Client: The target is a Mur ligase C-terminal domain-containing protein from Atribacteria bacterium.

Target sequence: MWSEIYYYIDFAHNYHGLESILQNLRSFASHNIITVFGHGGEKYNKVRVTIGEVIGTYSDYVVITADNPKSEDPVEIAQEIERGVKKTGKDYIIITDRVKAIEHALEKAEEGDILLIAGKGPENEQIYHNRVIHHNDEEVVRNILTGR

Starting minibinder: SPPPSAYEAEVDVPFPVTLRAERDADGRLLLQVRVERDGETRILFFPEAPLPGARELVLLALGAIDPEAAQRVADALSEVASHDVGGVDVEDR

Predicted starting complex, target first:
Amino acid sequence: MWSEIYYYIDFAHNYHGLESILQNLRSFASHNIITVFGHGGEKYNKVRVTIGEVIGTYSDYVVITADNPKSEDPVEIAQEIERGVKKTGKDYIIITDRVKAIEHALEKAEEGDILLIAGKGPENEQIYHNRVIHHNDEEVVRNILTGR
Amino acid sequence: SPPPSAYEAEVDVPFPVTLRAERDADGRLLLQVRVERDGETRILFFPEAPLPGARELVLLALGAIDPEAAQRVADALSEVASHDVGGVDVEDR
Repeated sequence: MWSEIYYYIDFAHNYHGLESILQNLRSFASHNIITVFGHGGEKYNKVRVTIGEVIGTYSDYVVITADNPKSEDPVEIAQEIERGVKKTGKDYIIITDRVKAIEHALEKAEEGDILLIAGKGPENEQIYHNRVIHHNDEEVVRNILTGR
Repeated sequence: SPPPSAYEAEVDVPFPVTLRAERDADGRLLLQVRVERDGETRILFFPEAPLPGARELVLLALGAIDPEAAQRVADALSEVASHDVGGVDVEDR
């Protein structure tokens, strides 16, 4: 593992932004692109299939996970994204525990791969139906990479 | 006294950029670039990455945004990578 990229994308406007970042990464990637992504709950659900198509088209492997599910079931959100990824034929996995999803992606990455972790950016929380937990993607990645 | 566990620097460019170097548990260098612009945060990690490769990715990733800033960030990344941070430094004389 010697190349990783972490990216925050504003959900309301940004399946287009995902496409832009992934196209840029693809233009200079020498190996695989692995994308970790989850979508927020209480959002327009029809966009999720399009997001899945974008990340499946431009990634070599997709890890579908949770963002802020809020009142929605995180498995159901992930399955909506999955429908888009399936249309592309790309390999994927659903891991709704976001820490475990990032761990899986880092374990799967090989020298020269790019890992995109998108959706939450600098956020410090995950919001579930009846609880808010601490979660920061940068902290998770740093802890894994440093062995802490 | 031992070197600090990590070194951070800000880059003199028109948007917030922070660079960080630290060592993992095996003594391998981890480089990080954090860019904040237009309400977005982008963080790049370069575990065990050769410095020329890390510089090239910074130039490619930021060059479309601001080529002069990209060059300054890449140069600053080289400077940060040369700092003595945590771990055994028997090769740096």

Consultant: Every structure and change in binding discussed here is a prediction, not a measurement.

Client: What does Arg42Lys + Phe45Asp + Pro47Thr do?

Consultant: The predicted effect is strongly negative, and the binder finds no reliable placement. All three edits are on its fourth strand, where Arg42 hydrogen-bonds to target Tyr7, Pro47 touches target Leu145, and Phe45 lies against target Glu138, Val141, Arg142 and Leu145. Putting a carboxylate in that partly hydrophobic patch is a plausible cause, though not an isolated one.

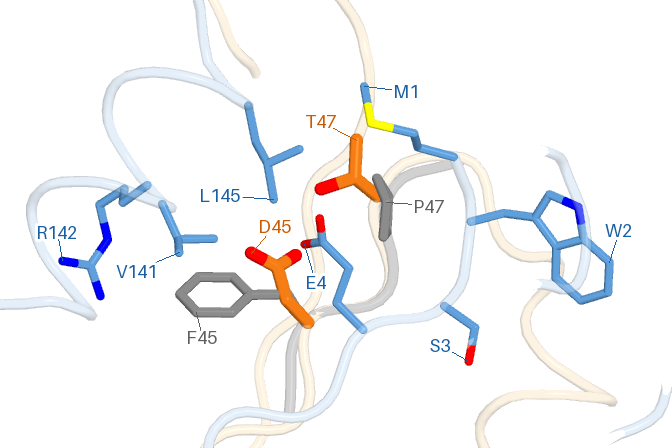
Phe45Asp and Pro47Thr overlaid on the parent pose near target Val141, Arg142 and Leu145, with old side chains gray, new ones orange and target residues blue. These views use one predicted model apiece and draw its polar contacts as dashes; only those that persist from model to model count as bonds in the text.

Client: What about Thr41Ile + Leu44Arg?

Consultant: This is computed to be very unfavorable, with no dependable pose. In the parent sequence, Thr41 rests on target Pro122, while Leu44 has no consistent partner. Arginine may be a poor fit beside the strand's binding face, but the contacts do not explain the loss.

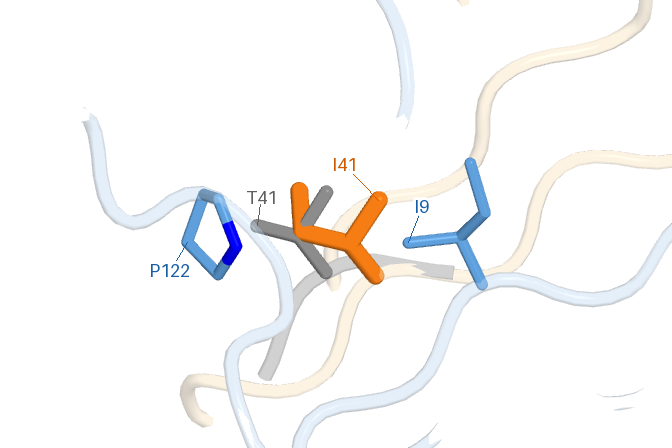
Thr41Ile beside target Ile9 and Pro122.

Client: And Arg34Glu + Phe45Tyr?

Consultant: The predicted effect is heavily negative, and the bound arrangement is uncertain. Binder Arg34, on the third strand, forms a salt bridge with target Glu138, so glutamate could turn attraction into repulsion. Tyrosine also brings a hydroxyl into the patch Phe45 covers. Either could be responsible.

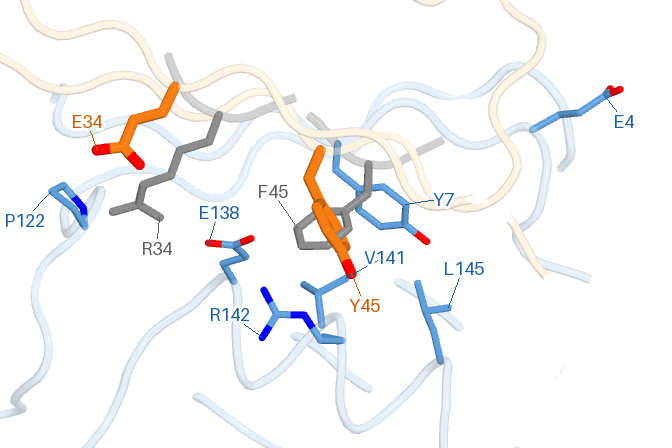
Arg34Glu and Phe45Tyr near target Glu138, Val141, Arg142 and Leu145.

Client: How does Arg23Asn + Phe45Glu fare?

Consultant: It is computed to be highly unfavorable, again without a credible pose. Binder Arg23, on the second strand, only grazes target Arg148. I suspect position 45 more, since glutamate would replace an aromatic ring with a charge near target Val141, Leu145 and the acidic Glu138.

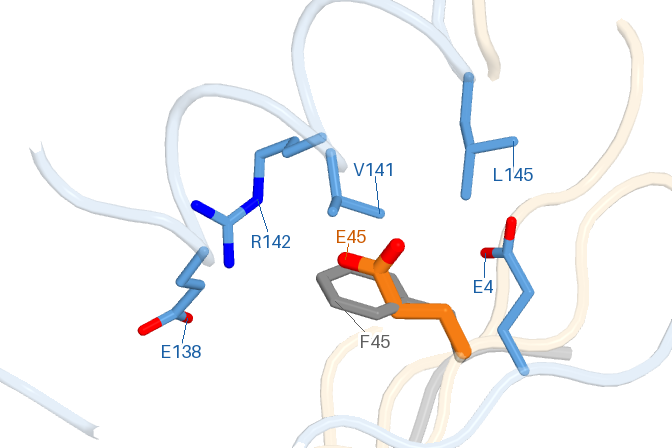
Phe45Glu overlaid on the parent pose near target Glu138, Val141 and Leu145.

Client: What happens with Arg42Val + Phe46Ile?

Consultant: Predicted binding is essentially unchanged, so the parent sequence stays. Valine gives up the hydrogen bond to target Tyr7 but rests against Tyr8. Ile46 reaches target Tyr6, where Phe46 had no regular contact, while binder Phe45 loses target Leu145. Gains and losses may cancel, and Arg42 appears replaceable in this setting.

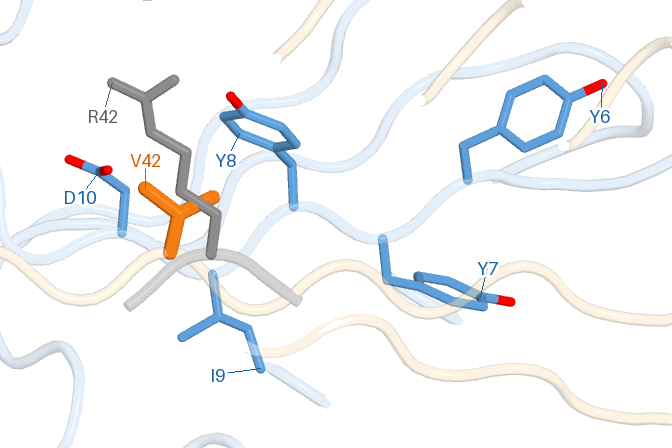
Arg42Val beside target Tyr7, Tyr8 and Asp10.

Client: What of Glu22His + Pro47Ala + Ala61Val?

Consultant: A large negative effect is predicted, with no trustworthy pose. Binder Glu22, on the second strand, pairs with target Arg142 and Arg148, which a mostly neutral histidine would do poorly. Ala47 offers target Leu145 less surface than proline, and Val61 enlarges a helix residue just brushing target Phe28. The lost charge is a reasonable suspect, though the edits cannot be separated.

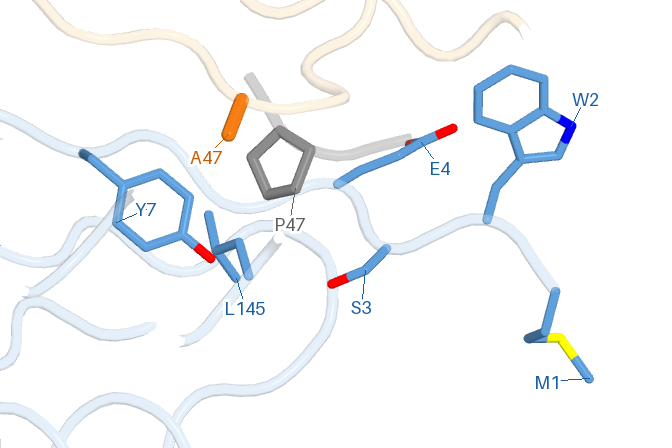
Pro47Ala near target Trp2, Glu4 and Leu145.

Client: And Arg42Tyr + Ile43His?

Consultant: The pair is computed to be unfavorable. His43 keeps isoleucine's contact with target Glu138 and adds a hydrogen bond to it. However, Tyr42 loses the bond to target Tyr7 and only skims Tyr8, Ile9 and Ile21, while binder Thr41 leaves target Pro122. The new bond apparently cannot offset a looser strand.

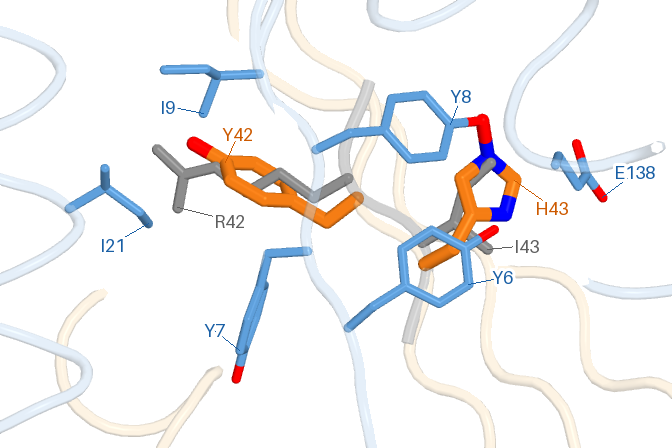
Arg42Tyr and Ile43His near target Tyr7, Tyr8, Ile21 and Glu138.

Client: What does Ala25Val + Glu40Phe do?

Consultant: The predicted effect is positive, and this variant becomes the parent sequence. In a binder loop, Val25 keeps alanine's backbone hydrogen bond with target Thr146 and adds contact with Gly147. On the fourth strand, Phe40 lightly touches target Asp10 and Phe11, where glutamate had no stable partner. Added nonpolar surface could help, as could removing an acid near Asp10.

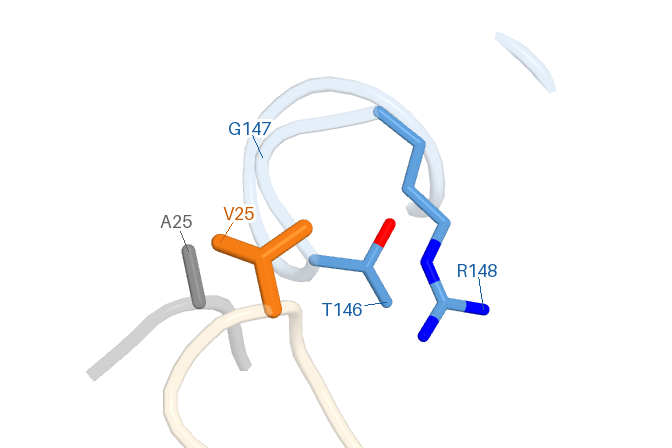
Ala25Val beside target Thr146, Gly147 and Arg148.

Client: How about Thr41Met + Glu48Asn + Pro50Glu?

Consultant: This is computed to be favorable, and all three edits carry forward. Binder Met41 retains threonine's contact with target Pro122 and extends to Tyr8 and Gly121. Loop residues Asn48 and Glu50 have no lasting target contact, and Pro50 only brushed target Trp2. Methionine's long, flexible side chain is the likeliest contributor, although it is not tested alone.

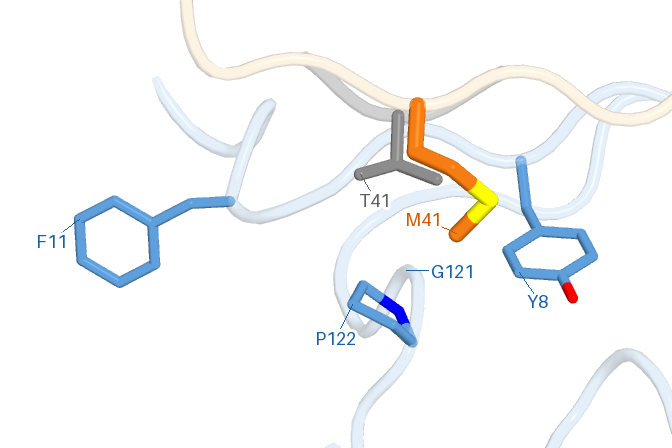
Thr41Met near target Tyr8, Gly121 and Pro122.

Client: And Val25Ala + Arg34Gln?

Consultant: Here the predicted effect is negative. Ala25 keeps the backbone bond to target Thr146 but drops valine's contacts with Gly147 and Arg148. Neutral Gln34 hardly reaches target Glu138, so that salt bridge disappears, and binder Met41 slips off target Gly121. Both the lost packing and the lost charge pair may matter.

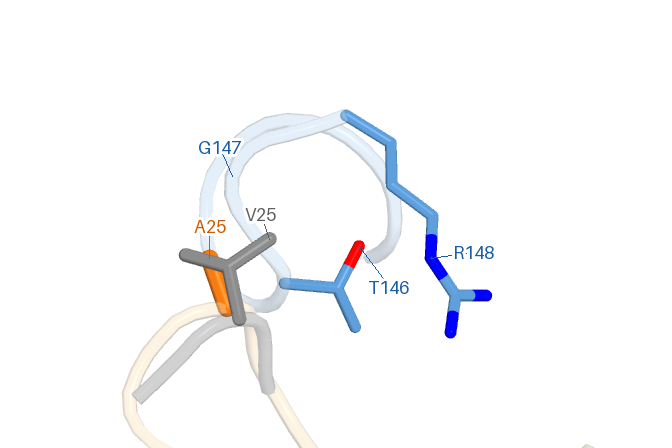
Val25Ala beside target Thr146, Gly147 and Arg148.

Client: What comes of Gly39Pro + Glu50Gln?

Consultant: The computed effect is neutral, and neither edit is kept. Both are in binder loops: Pro39 makes a glancing new contact with target Phe11, and Gln50, like glutamate, finds no regular partner. Binder Met41 gains a backbone bond with target Phe11, while Pro47 loses target Leu145, which suggests an even trade.

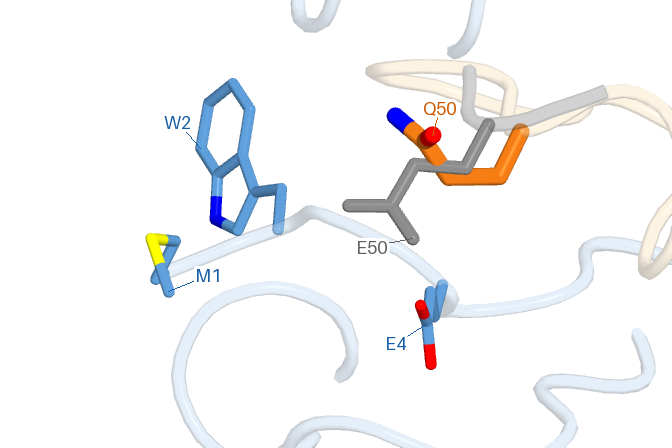
Glu50Gln near target Met1, Trp2 and Glu4.

Client: What about Glu22Gly + Leu60Phe?

Consultant: The combination is computed to be strongly unfavorable. Gly22 forfeits the salt bridge with target Arg142 and the contact with Thr146, and glycine tends to destabilize strands. On the binder's helix, Phe60 keeps leucine's contact with target Phe28 and adds Asn24, but the binder repositions. Both the missing acid and the bulkier ring are candidates.

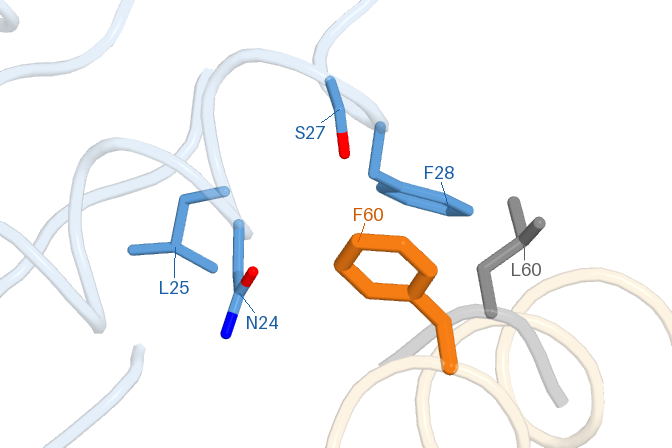
Leu60Phe beside target Asn24 and Phe28.

Client: And Arg42Tyr + Phe45Tyr?

Consultant: The predicted effect is sharply negative. Tyr42 stays against target Ile21 but loses Tyr7. Tyr45 hydrogen-bonds to the backbone of target Glu138 and keeps Val141 and Leu145, yet gives up Tyr6 and Arg142. Satisfying the hydroxyl may pull the ring from its best position, although Tyr42 could share the cost.

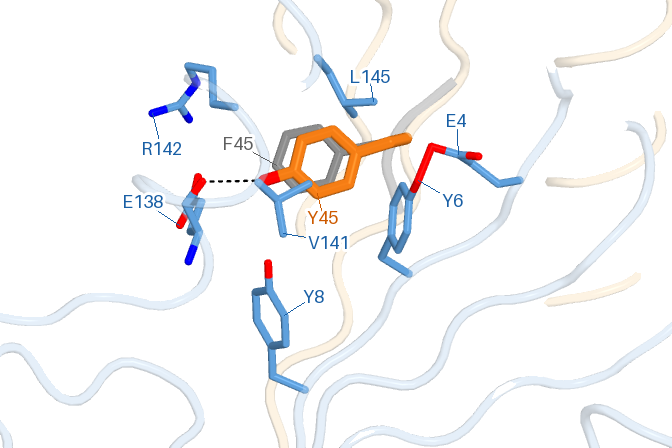
Phe45Tyr near target Tyr6, Glu138, Val141, Arg142 and Leu145.

Client: How does Glu50Leu + Ala61Ile fare?

Consultant: It is computed to be favorable and becomes the parent sequence. Binder Leu50 lies against target Glu4, Ile5 and Tyr6, where glutamate made no steady contact. Ile61 meets target Asn24 in place of alanine's contact with Phe28. The pose moves, bringing binder Phe45 onto target Ile9 and switching Val25's backbone bond from target Thr146 to Leu145. Broader hydrophobic packing probably helps, though neither edit can take sole credit.

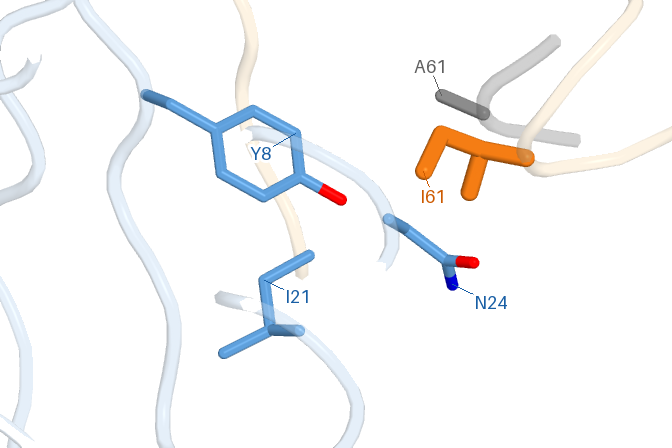
Ala61Ile near target Tyr8, Ile21 and Asn24.

Client: What does Asp26Asn + Gly53Val + Leu60Phe do?

Consultant: The predicted effect is negative by a wide margin. Binder loop residue 26 loses target Met1. On the binder's helix, Val53 presses on target Tyr6, which glycine only grazed, and Phe60 adds target Phe28 to leucine's contact with Asn24. Meanwhile, binder Leu50 loses target Ile5 and Tyr6, so the added bulk may displace useful packing.

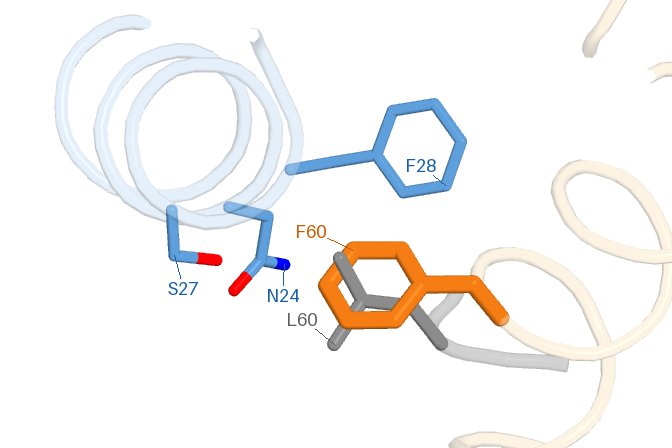
Leu60Phe near target Asn24, Ser27 and Phe28.

Client: And Arg42Tyr + Gly53Asp?

Consultant: This is computed to be very unfavorable. In the current parent sequence, Arg42 lies on target Tyr8 and forms a salt bridge with Asp10; tyrosine trades both for contact with Tyr7. Asp53 only brushes target Met1, leaving glycine's neighbors, target Tyr6 and Phe28. The binder shifts, and its Ile43 loses a backbone bond with target Ile9. Disrupted strand pairing may explain the loss, and either edit could cause it.

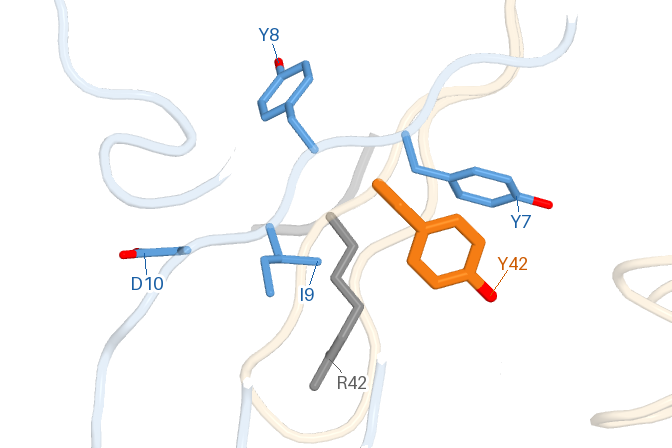
Arg42Tyr beside target Tyr7, Tyr8, Ile9 and Asp10.

Client: Which design is best overall?

Consultant: The one carrying Ala25Val + Glu40Phe + Thr41Met + Glu48Asn + Pro50Leu + Ala61Ile. Its predicted binding is far better than the starting design's, and its interface is modelled with confidence.

Final sequence: SPPPSAYEAEVDVPFPVTLRAERDVDGRLLLQVRVERDGFMRILFFPNALLPGARELVLLILGAIDPEAAQRVADALSEVASHDVGGVDVEDR

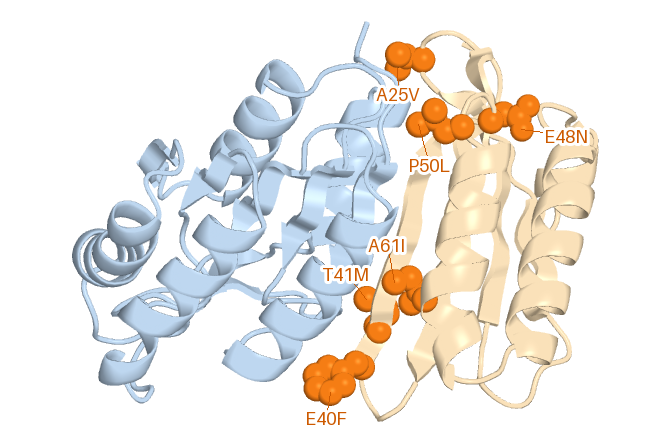
The final complex, with the target pale blue, the binder pale orange and side chains that differ from the start as orange spheres.

Client: What does this target want from a binder?

Consultant: The predictions favor a strand paired with the target's own, with the backbones of binder Ile43 and Phe45 bonding to target Ile9 and Tyr7. Phe45 also bridges to the target helix at Glu138, Val141 and Arg142. Complementary charges flank it: binder Glu22 with target Arg142, Arg34 with target Glu138, and Arg42 with target Asp10, although valine was tolerated at 42 in an earlier pose.

Around that core, they favor nonpolar binder side chains: Val25 at target Thr146, Phe40 at Phe11, Met41 at Pro122, Leu50 at Glu4 through Tyr6, Leu57 at Leu25 and Phe28, and Leu60 and Ile61 at Asn24.

They disfavor acids or tyrosine at binder position 45, tyrosine at 42, phenylalanine at 60, valine or aspartate at 53, and losing the charges at 22 or 34. Each of these comes from combined edits, so the recurring patterns deserve more weight than any single substitution.